# Editing a minibinder against a DUF86 protein

The target was a bacterial DUF86 domain-containing protein.

Target sequence: MLPSLKNDLMYLLNILECIEKIILYSADCAGAEDFFEKNEQMNFNATLNLLTNIGENVGKISKELKQIYSDVDWSLIKSFRNRVVHDYINIDTFMVFDIITNDLKMLRGTIMNIVGIELDKGSFDTEEYEVAKKSFYYRHIKFN

Starting binder: ETKEEGLQTLARSFINELAHRLRQLARERKEAGLPPPTDEENEAVFDDVYAKYRAEKEAKLASQ

Predicted starting complex, target first:
């Protein structure tokens, strides 16, 4: 196992947990305005935080892993985190709703695929993965 | 097409254009043998595409 990959499993699992929470919080919403107003904007605001966390964890993923999976739009994901951090009050509700309803399920599949491949290769520690499957902090991830 | 549907279509167009422009920048740097784009360079692309999206959205809202 390369030292630079040591924490990548954790960052990928953090991203998956964030995605599952966003899907949960945006369930049954008909449109961007419906989602924005849900629970006095609590679900929308939580979603902005979760999108920021996704981008931060993407930023921590090793350069080596990103080079192996260079067809993933890592820079696109990070760009949204930078915008949320710098311009929170002006965040576009239609843009947020579009991202969470059209992009997150594909990202989830991509991340799950990376985890599976790197476990099979032995680059990710299988014991660490099995411990994570039992963790309270990853309880929303749909492990296979 | 409802106003909300039109605004969602614009948002999707923005995401697609941004992804295209970021991939293009990364490809051009790689082909030139240069390091990947910096955060600042990617943010500049974001700002450019976003400004066009904002203008189009405002025009659509104004047309009622």
């Amino acid at each position: 196992m390369l030292p630079s990959l040591k924490n990548d499993l954790m960052y990928l699992l953090n991203i998956l947990e964030c995605i599952e929470k966003i899907i949960l919080y945006s369930a049954d919403c008909a449109g961007a305005e419906d989602f924005f107003e849900k629970n006095e904007q609590m679900n929308f605001n939580a979603t902005l935080n979760l999108l920021t966390n996704i981008g931060e964890n993407v930023g921590k993923i090793s350069k080596e892993l990103k080079q192996i999976y260079s067809d993933v739009d890592w820079s696109l994901i990070k760009s949204f985190r930078n915008r949320v951090v710098h311009d929170y009050i002006n965040i576009d509700t239609f843009m947020v709703f579009d991202i969470i309803t059209n992009d997150l399920k594909m990202l989830r599949g991509t991340i799950m695929n990376i985890v599976g491949i790197e476990l099979d290769k032995g680059s990710f520690d299988t014991e660490e993965y099995e411990v994570a499957k039992k963790s309270f902090y990853y309880r929303h991830i749909k492990f296979n | 097409e409802t106003k909300e549907e039109g605004l969602q279509t614009l948002a999707r167009s923005f995401i697609n254009e941004l992804a295209h422009r970021l991939r293009q920048l990364a490809r051009e740097r790689k082909e030139a043998g240069l390091p990947p784009p910096t955060d600042e360079e990617n943010e500049a692309v974001f700002d450019d595409v976003y400004a066009k999206y904002r203008a189009e959205k405002e025009a659509k809202l104004a047309s009622q």

All structures and changes in binding described here were computed rather than measured.

## Step 1: arginine 23 to glycine, glutamate 43 to leucine

In the binder's first helix, Arg23 formed a salt bridge with target Asp73; in its second, Glu43 hydrogen-bonded to target His86. Against the starting design, the double edit was predicted to be worse. No reliable bound structure emerged, and either lost polar contact could have been responsible.

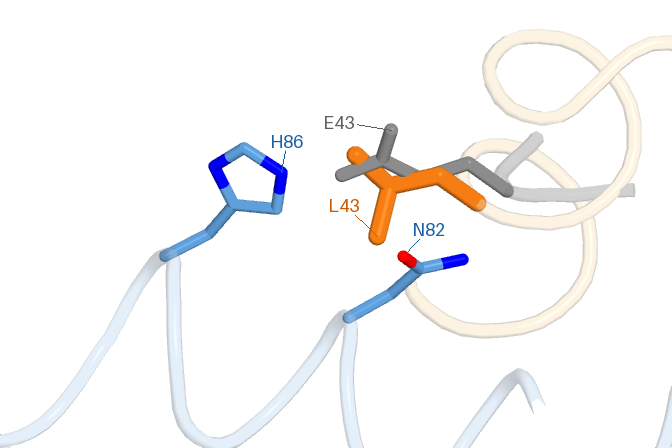
Glutamate 43 to leucine near target Asn82 and His86, with the old side chain gray, the new one orange and target residues blue. The close-ups each come from a single predicted structure, whose polar contacts are dashed; only those that persist from model to model count as bonds in the text.

## Step 2: leucine 22 to arginine, tyrosine 50 to leucine

Leu22, in the first helix, lay against target Ser75 and Leu76, and Tyr50, in the second, against target Met95. Predicted binding after these edits was weaker. The binder could not be placed confidently, leaving the two effects unresolved.

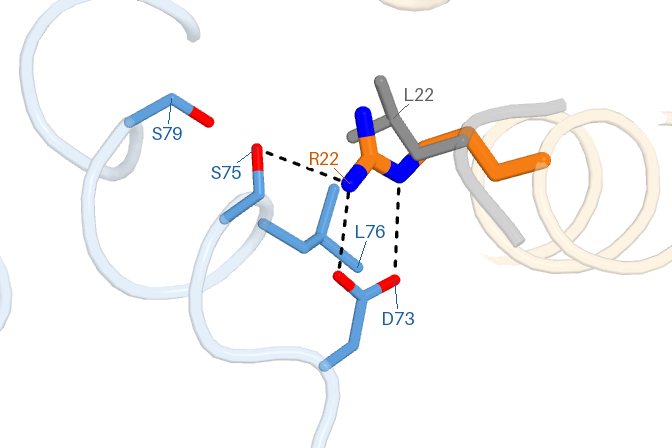
Leucine 22 to arginine near target Asp73, Ser75, Leu76 and Ser79.

## Step 3: threonine 9 to isoleucine

Thr9, in the first helix, had no lasting contact with the target. One would expect the variant to bind about as tightly as the starting design. Isoleucine made no lasting contact either, and the edit was not kept.

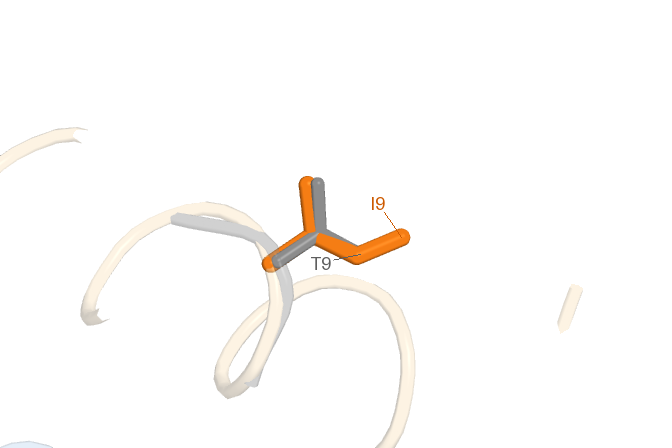
Threonine 9 to isoleucine, with no target residue close enough to draw.

## Step 4: proline 36 to aspartate

Pro36 sat in the loop between the binder's helices, without steady target contact. This variant was predicted to be better and became the best design so far. Asp36 also stayed off the target, while binder Tyr50 gained a hydrogen bond to the backbone of target Asn90 and binder Glu43 lost its bond to target His86. The benefit was presumably indirect.

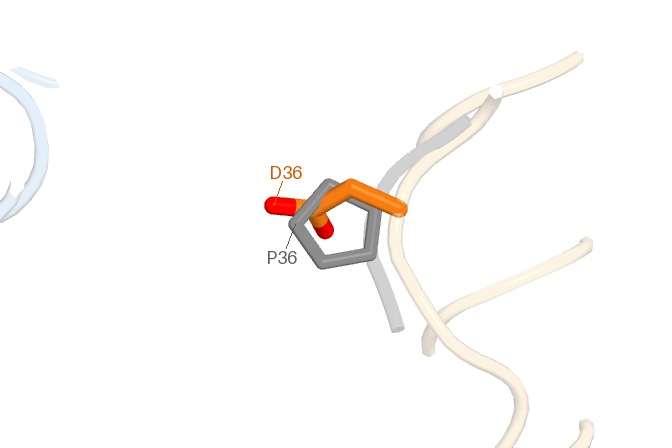
Proline 36 to aspartate, with no target residue within drawing range.

## Step 5: isoleucine 15 to lysine

Ile15, in the first helix, packed against target Ile99. Computed binding after the edit was far weaker. Lysine touched target Phe80 and formed salt bridges with target Asp98 and Asp103, but these apparently could not replace a snug hydrophobic contact.

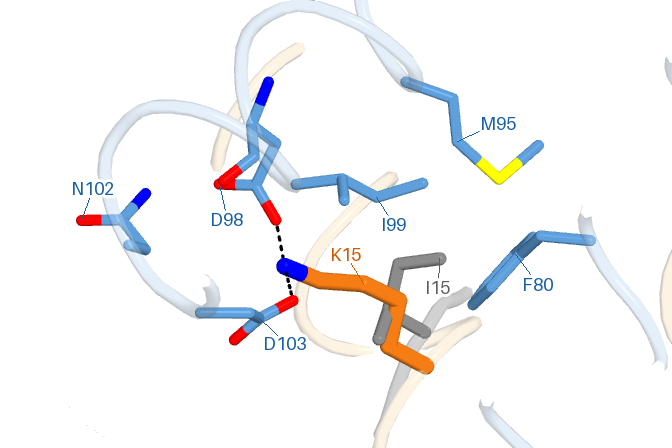
Isoleucine 15 to lysine among target Phe80, Asp98, Ile99 and Asp103.

## Step 6: glutamate 4 to valine, arginine 23 to phenylalanine

Glu4, early in the first helix, hydrogen-bonded to the backbone of target Ala32, near the like-charged target Glu33. Arg23 paired with target Asp73. One would expect this variant to bind far more weakly than the best design so far. Its placement was uncertain; neither hydrophobic replacement could have supplied the original polar contact.

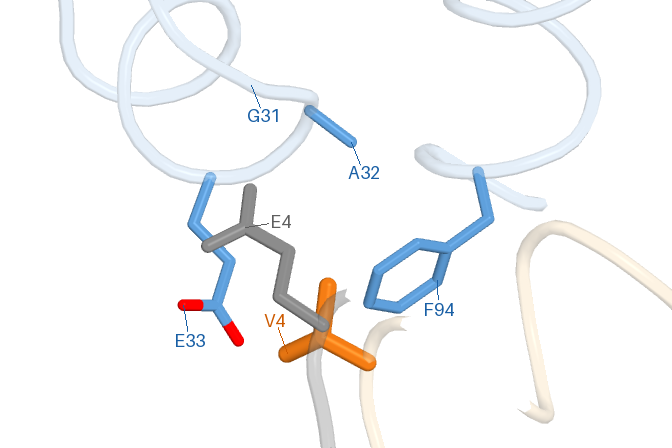
Glutamate 4 to valine near target Ala32, Glu33 and Phe94.

## Step 7: leucine 22 to valine

Binder Leu22 rested on target Leu76. The valine version was predicted to be worse. It only grazed target Ser75 and Leu76, suggesting that the shorter side chain lacked the necessary reach.

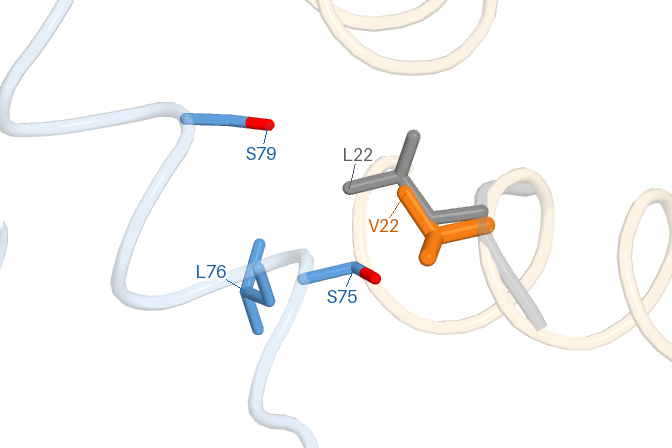
Leucine 22 to valine beside target Ser75, Leu76 and Ser79.

## Step 8: glutamate 4 to lysine, aspartate 47 to glutamate

Binder Glu4 bonded to the backbone of target Ala32, and Asp47, in the second helix, paired with target Arg83. Modelled binding after the edits was weaker. Glu47 kept its salt bridge and Lys4 made one with target Glu33, but the backbone bond disappeared. That bond may have mattered more than charge matching, though neither edit was tried alone.

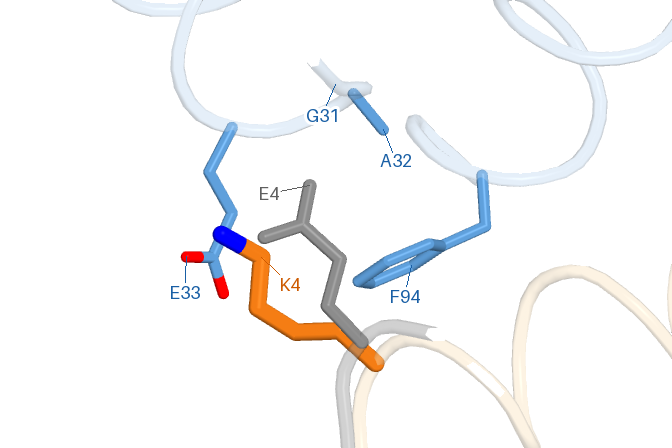
Glutamate 4 to lysine near target Ala32, Glu33 and Phe94.

## Step 9: aspartate 39 to glutamine

Asp39, in the second helix, formed a salt bridge with target Lys78. One would expect the glutamine variant to bind much more weakly. It offered Lys78 only a neutral hydrogen bond, and binder Asp47 lost its bridge to target Arg83. The negative charge probably helped anchor this helix.

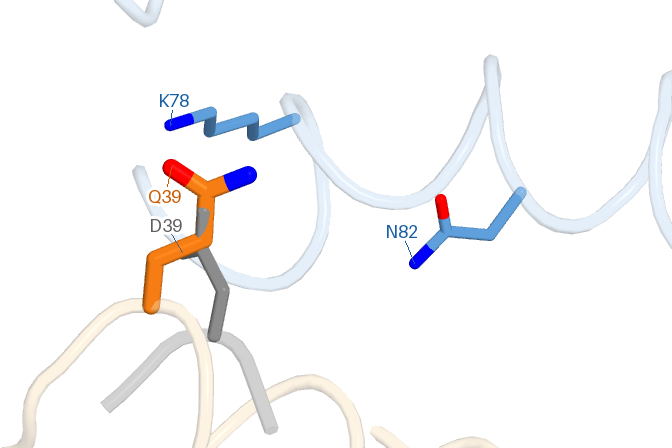
Aspartate 39 to glutamine beside target Lys78 and Asn82.

## Step 10: phenylalanine 46 to arginine

Phe46, in the second helix, nestled against target Ser79, Phe80 and Arg83. This variant was predicted to be far worse than the best design so far. No dependable complex emerged, plausibly because a positive charge had replaced a nonpolar ring beside the target's own arginine.

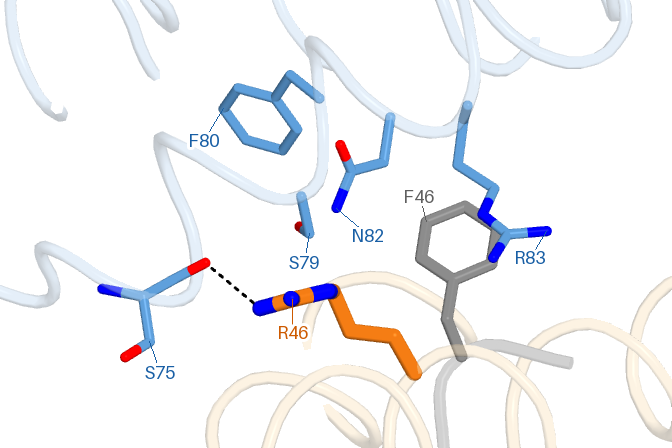
Phenylalanine 46 to arginine near target Ser79, Phe80 and Arg83.

## Step 11: phenylalanine 46 to leucine

The same binder ring, lying on target Ser79, Phe80 and Arg83, gave way to a smaller hydrophobic group. Predicted binding was weaker. Leucine touched target Asn82 and His86 instead, and binder Ile15 left target Ile99. Hydrophobicity without the ring's shape was apparently insufficient.

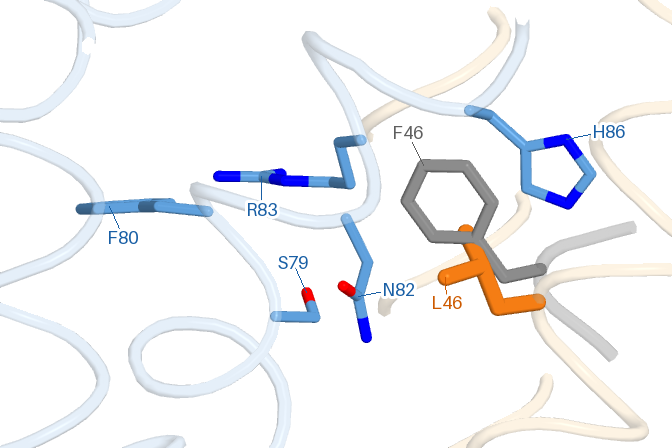
Phenylalanine 46 to leucine near target Phe80, Asn82, Arg83 and His86.

## Step 12: leucine 22 to valine, arginine 23 to proline

These binder neighbors contacted target Leu76 and Asp73, respectively. One would expect the variant to bind far more weakly. Its position on the target was unresolved. Valine alone had already been unfavorable, and proline probably compounded that by removing the salt bridge and straining the helix.

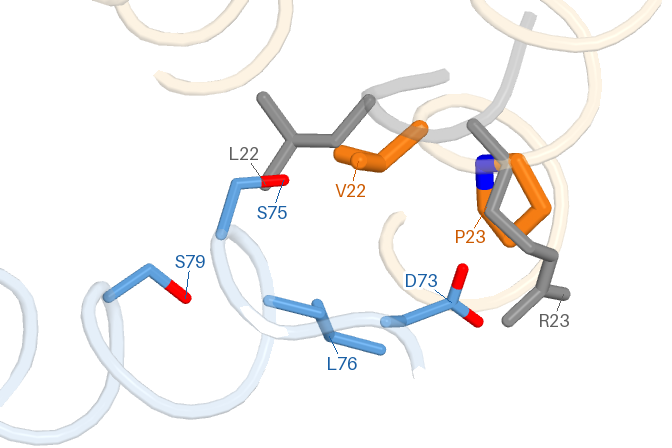
Leucine 22 to valine and arginine 23 to proline near target Asp73, Ser75 and Leu76.

## Step 13: alanine 11 to proline

Ala11, in the first helix, touched target Phe94. The edit was predicted to be far worse. Proline contacted target Phe94, Met95 and Asp98, but binder Glu4 lost its backbone bond and binder Leu7 left Phe94. Lacking an amide hydrogen, proline likely distorted the helix.

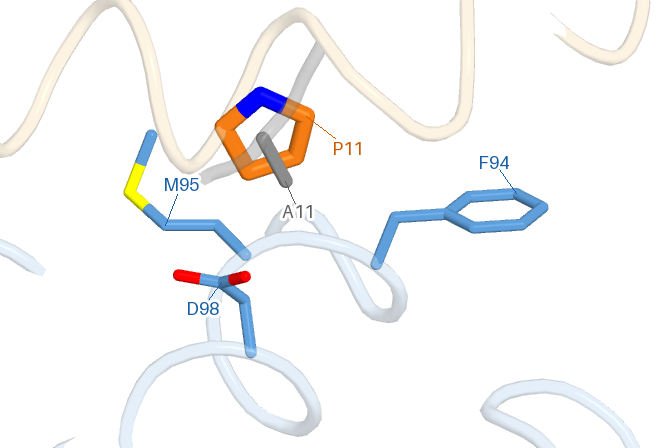
Alanine 11 to proline against target Phe94, Met95 and Asp98.

## Step 14: aspartate 39 to tryptophan, phenylalanine 46 to leucine

Binder Asp39 paired with target Lys78, and binder Phe46 lay on target Ser79, Phe80 and Arg83. Computed binding after both edits was much weaker. No trustworthy arrangement was found, consistent with losing two anchors that had each been sensitive to replacement.

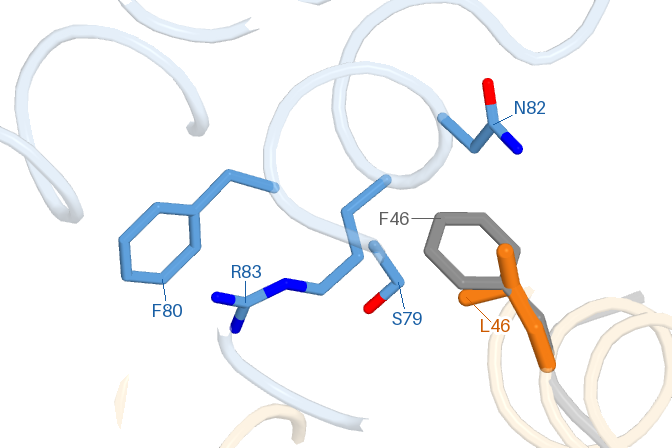
Phenylalanine 46 to leucine near target Ser79, Phe80, Asn82 and Arg83.

## Step 15: glutamate 43 to methionine, aspartate 48 to glutamate

In the second helix, Glu43 by now hydrogen-bonded to target Asn82, while Asp48 had no steady partner on the target. One would expect this variant to bind more tightly, and it became the best design so far. Met43 packed along target Ser79, Asn82 and Arg83, whereas Glu48 stayed clear. Methionine's flexible, nonpolar chain offered a plausible explanation, but the edits were not separated.

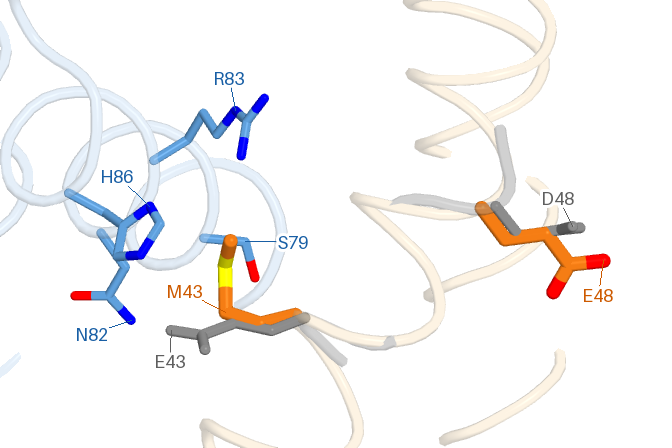
Glutamate 43 to methionine and aspartate 48 to glutamate, with target Ser79, Asn82, Arg83 and His86.

## Step 16: tyrosine 50 to glutamate

Binder Tyr50 leaned on target Asp92 and Met95. The variant was predicted to be better and was carried forward. Glu50 still touched Met95 and took over the salt bridge to target Arg83 from binder Asp47. Binder Tyr53 also reached Met95, and binder Gln8 bonded to the backbone of target Phe94. Combining packing with charge pairing likely helped, even though binder Arg54 now lay near the like-charged Arg83.

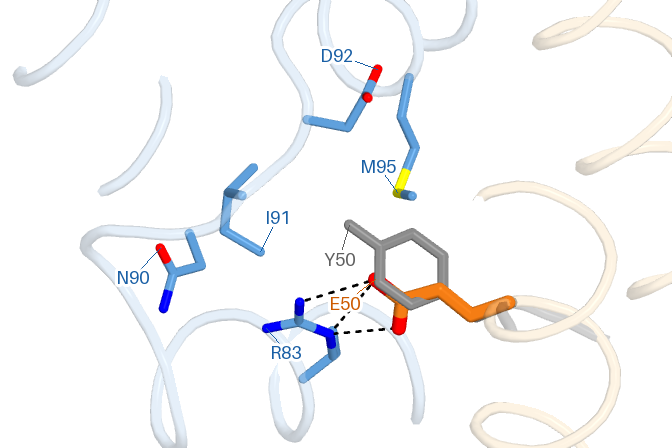
Tyrosine 50 to glutamate among target Arg83, Asp92 and Met95.

## Step 17: glutamate 4 to arginine, phenylalanine 46 to tyrosine

Binder Glu4 bonded to the backbone of target Ala32 and touched target Phe94; binder Phe46 lay on target Ser79, Phe80 and Arg83. Modelled binding after the edits was far weaker. Arg4 paired with target Glu33 but lacked the backbone bond, and Tyr46 traded Phe80 for target Asn82. Either loss could have contributed.

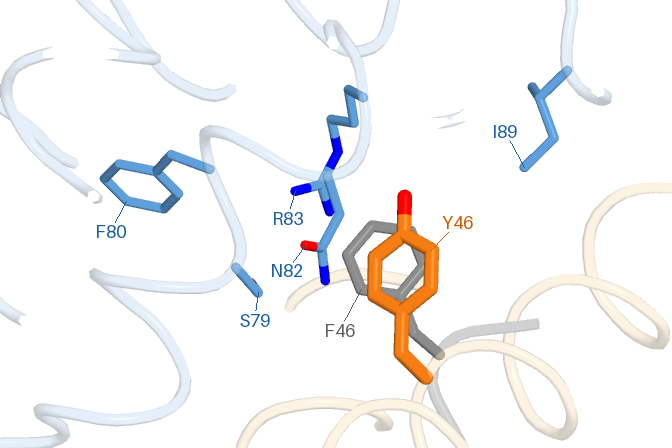
Phenylalanine 46 to tyrosine near target Ser79, Phe80, Asn82 and Arg83.

## Step 18: arginine 23 to valine

Binder Arg23 formed its salt bridge with target Asp73. One would expect the valine variant to bind far more weakly than the best design so far. Short and uncharged, valine scarcely reached Asp73. This isolated edit suggested that the bridge was important, in keeping with every other replacement here.

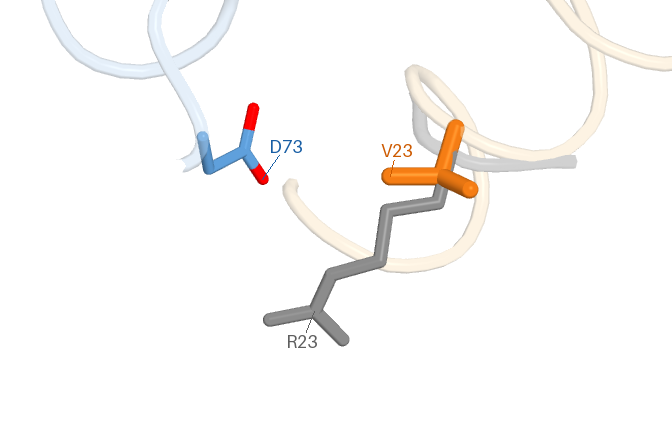
Arginine 23 to valine opposite target Asp73.

## What the target wants from a binder

The best design overall came from step 16. It carried proline 36 to aspartate, glutamate 43 to methionine, aspartate 48 to glutamate and tyrosine 50 to glutamate. It was predicted to bind far better than the starting design, with a confidently modelled interface.

Final binder: ETKEEGLQTLARSFINELAHRLRQLARERKEAGLPDPTDEENMAVFDEVEAKYRAEKEAKLASQ

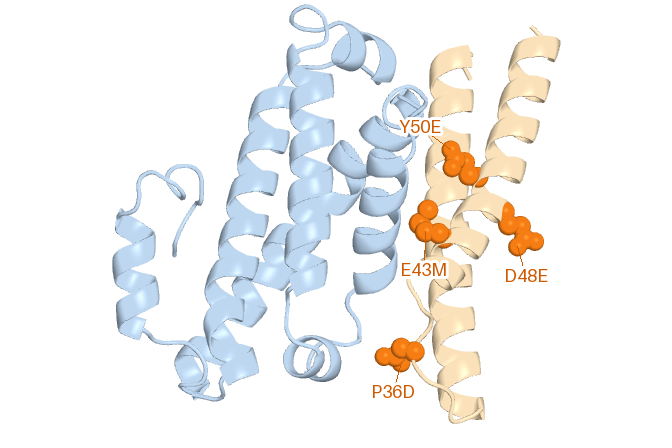
The whole final complex, with the target pale blue, the binder pale orange and side chains that differ from the start as orange spheres.

The predictions favored well-fitted hydrophobic side chains on the binder: Ala11 at target Phe94, Ile15 at target Ile99, Leu22 at target Leu76, and Phe46 at target Ser79, Phe80 and Arg83. Met43 packed beside that last patch, though its benefit was seen only together with Glu48.

They also favored complementary charges, with binder Arg23, Asp39 and Glu50 facing target Asp73, Lys78 and Arg83, respectively. Binder Arg12 paired with target Asp98 and Asp103, and binder Lys57 with target Asp92, but neither was edited. Aspartate was preferred to proline at loop position 36, and every variant replacing binder Glu4 fared worse, although each carried a second edit.

The predictions argued against proline within the first helix, positive charge at binder positions 15 and 46, smaller side chains at 22 and 46, and neutral ones at 23 and 39. A new salt bridge was no guarantee of improvement when it displaced a well-fitted contact.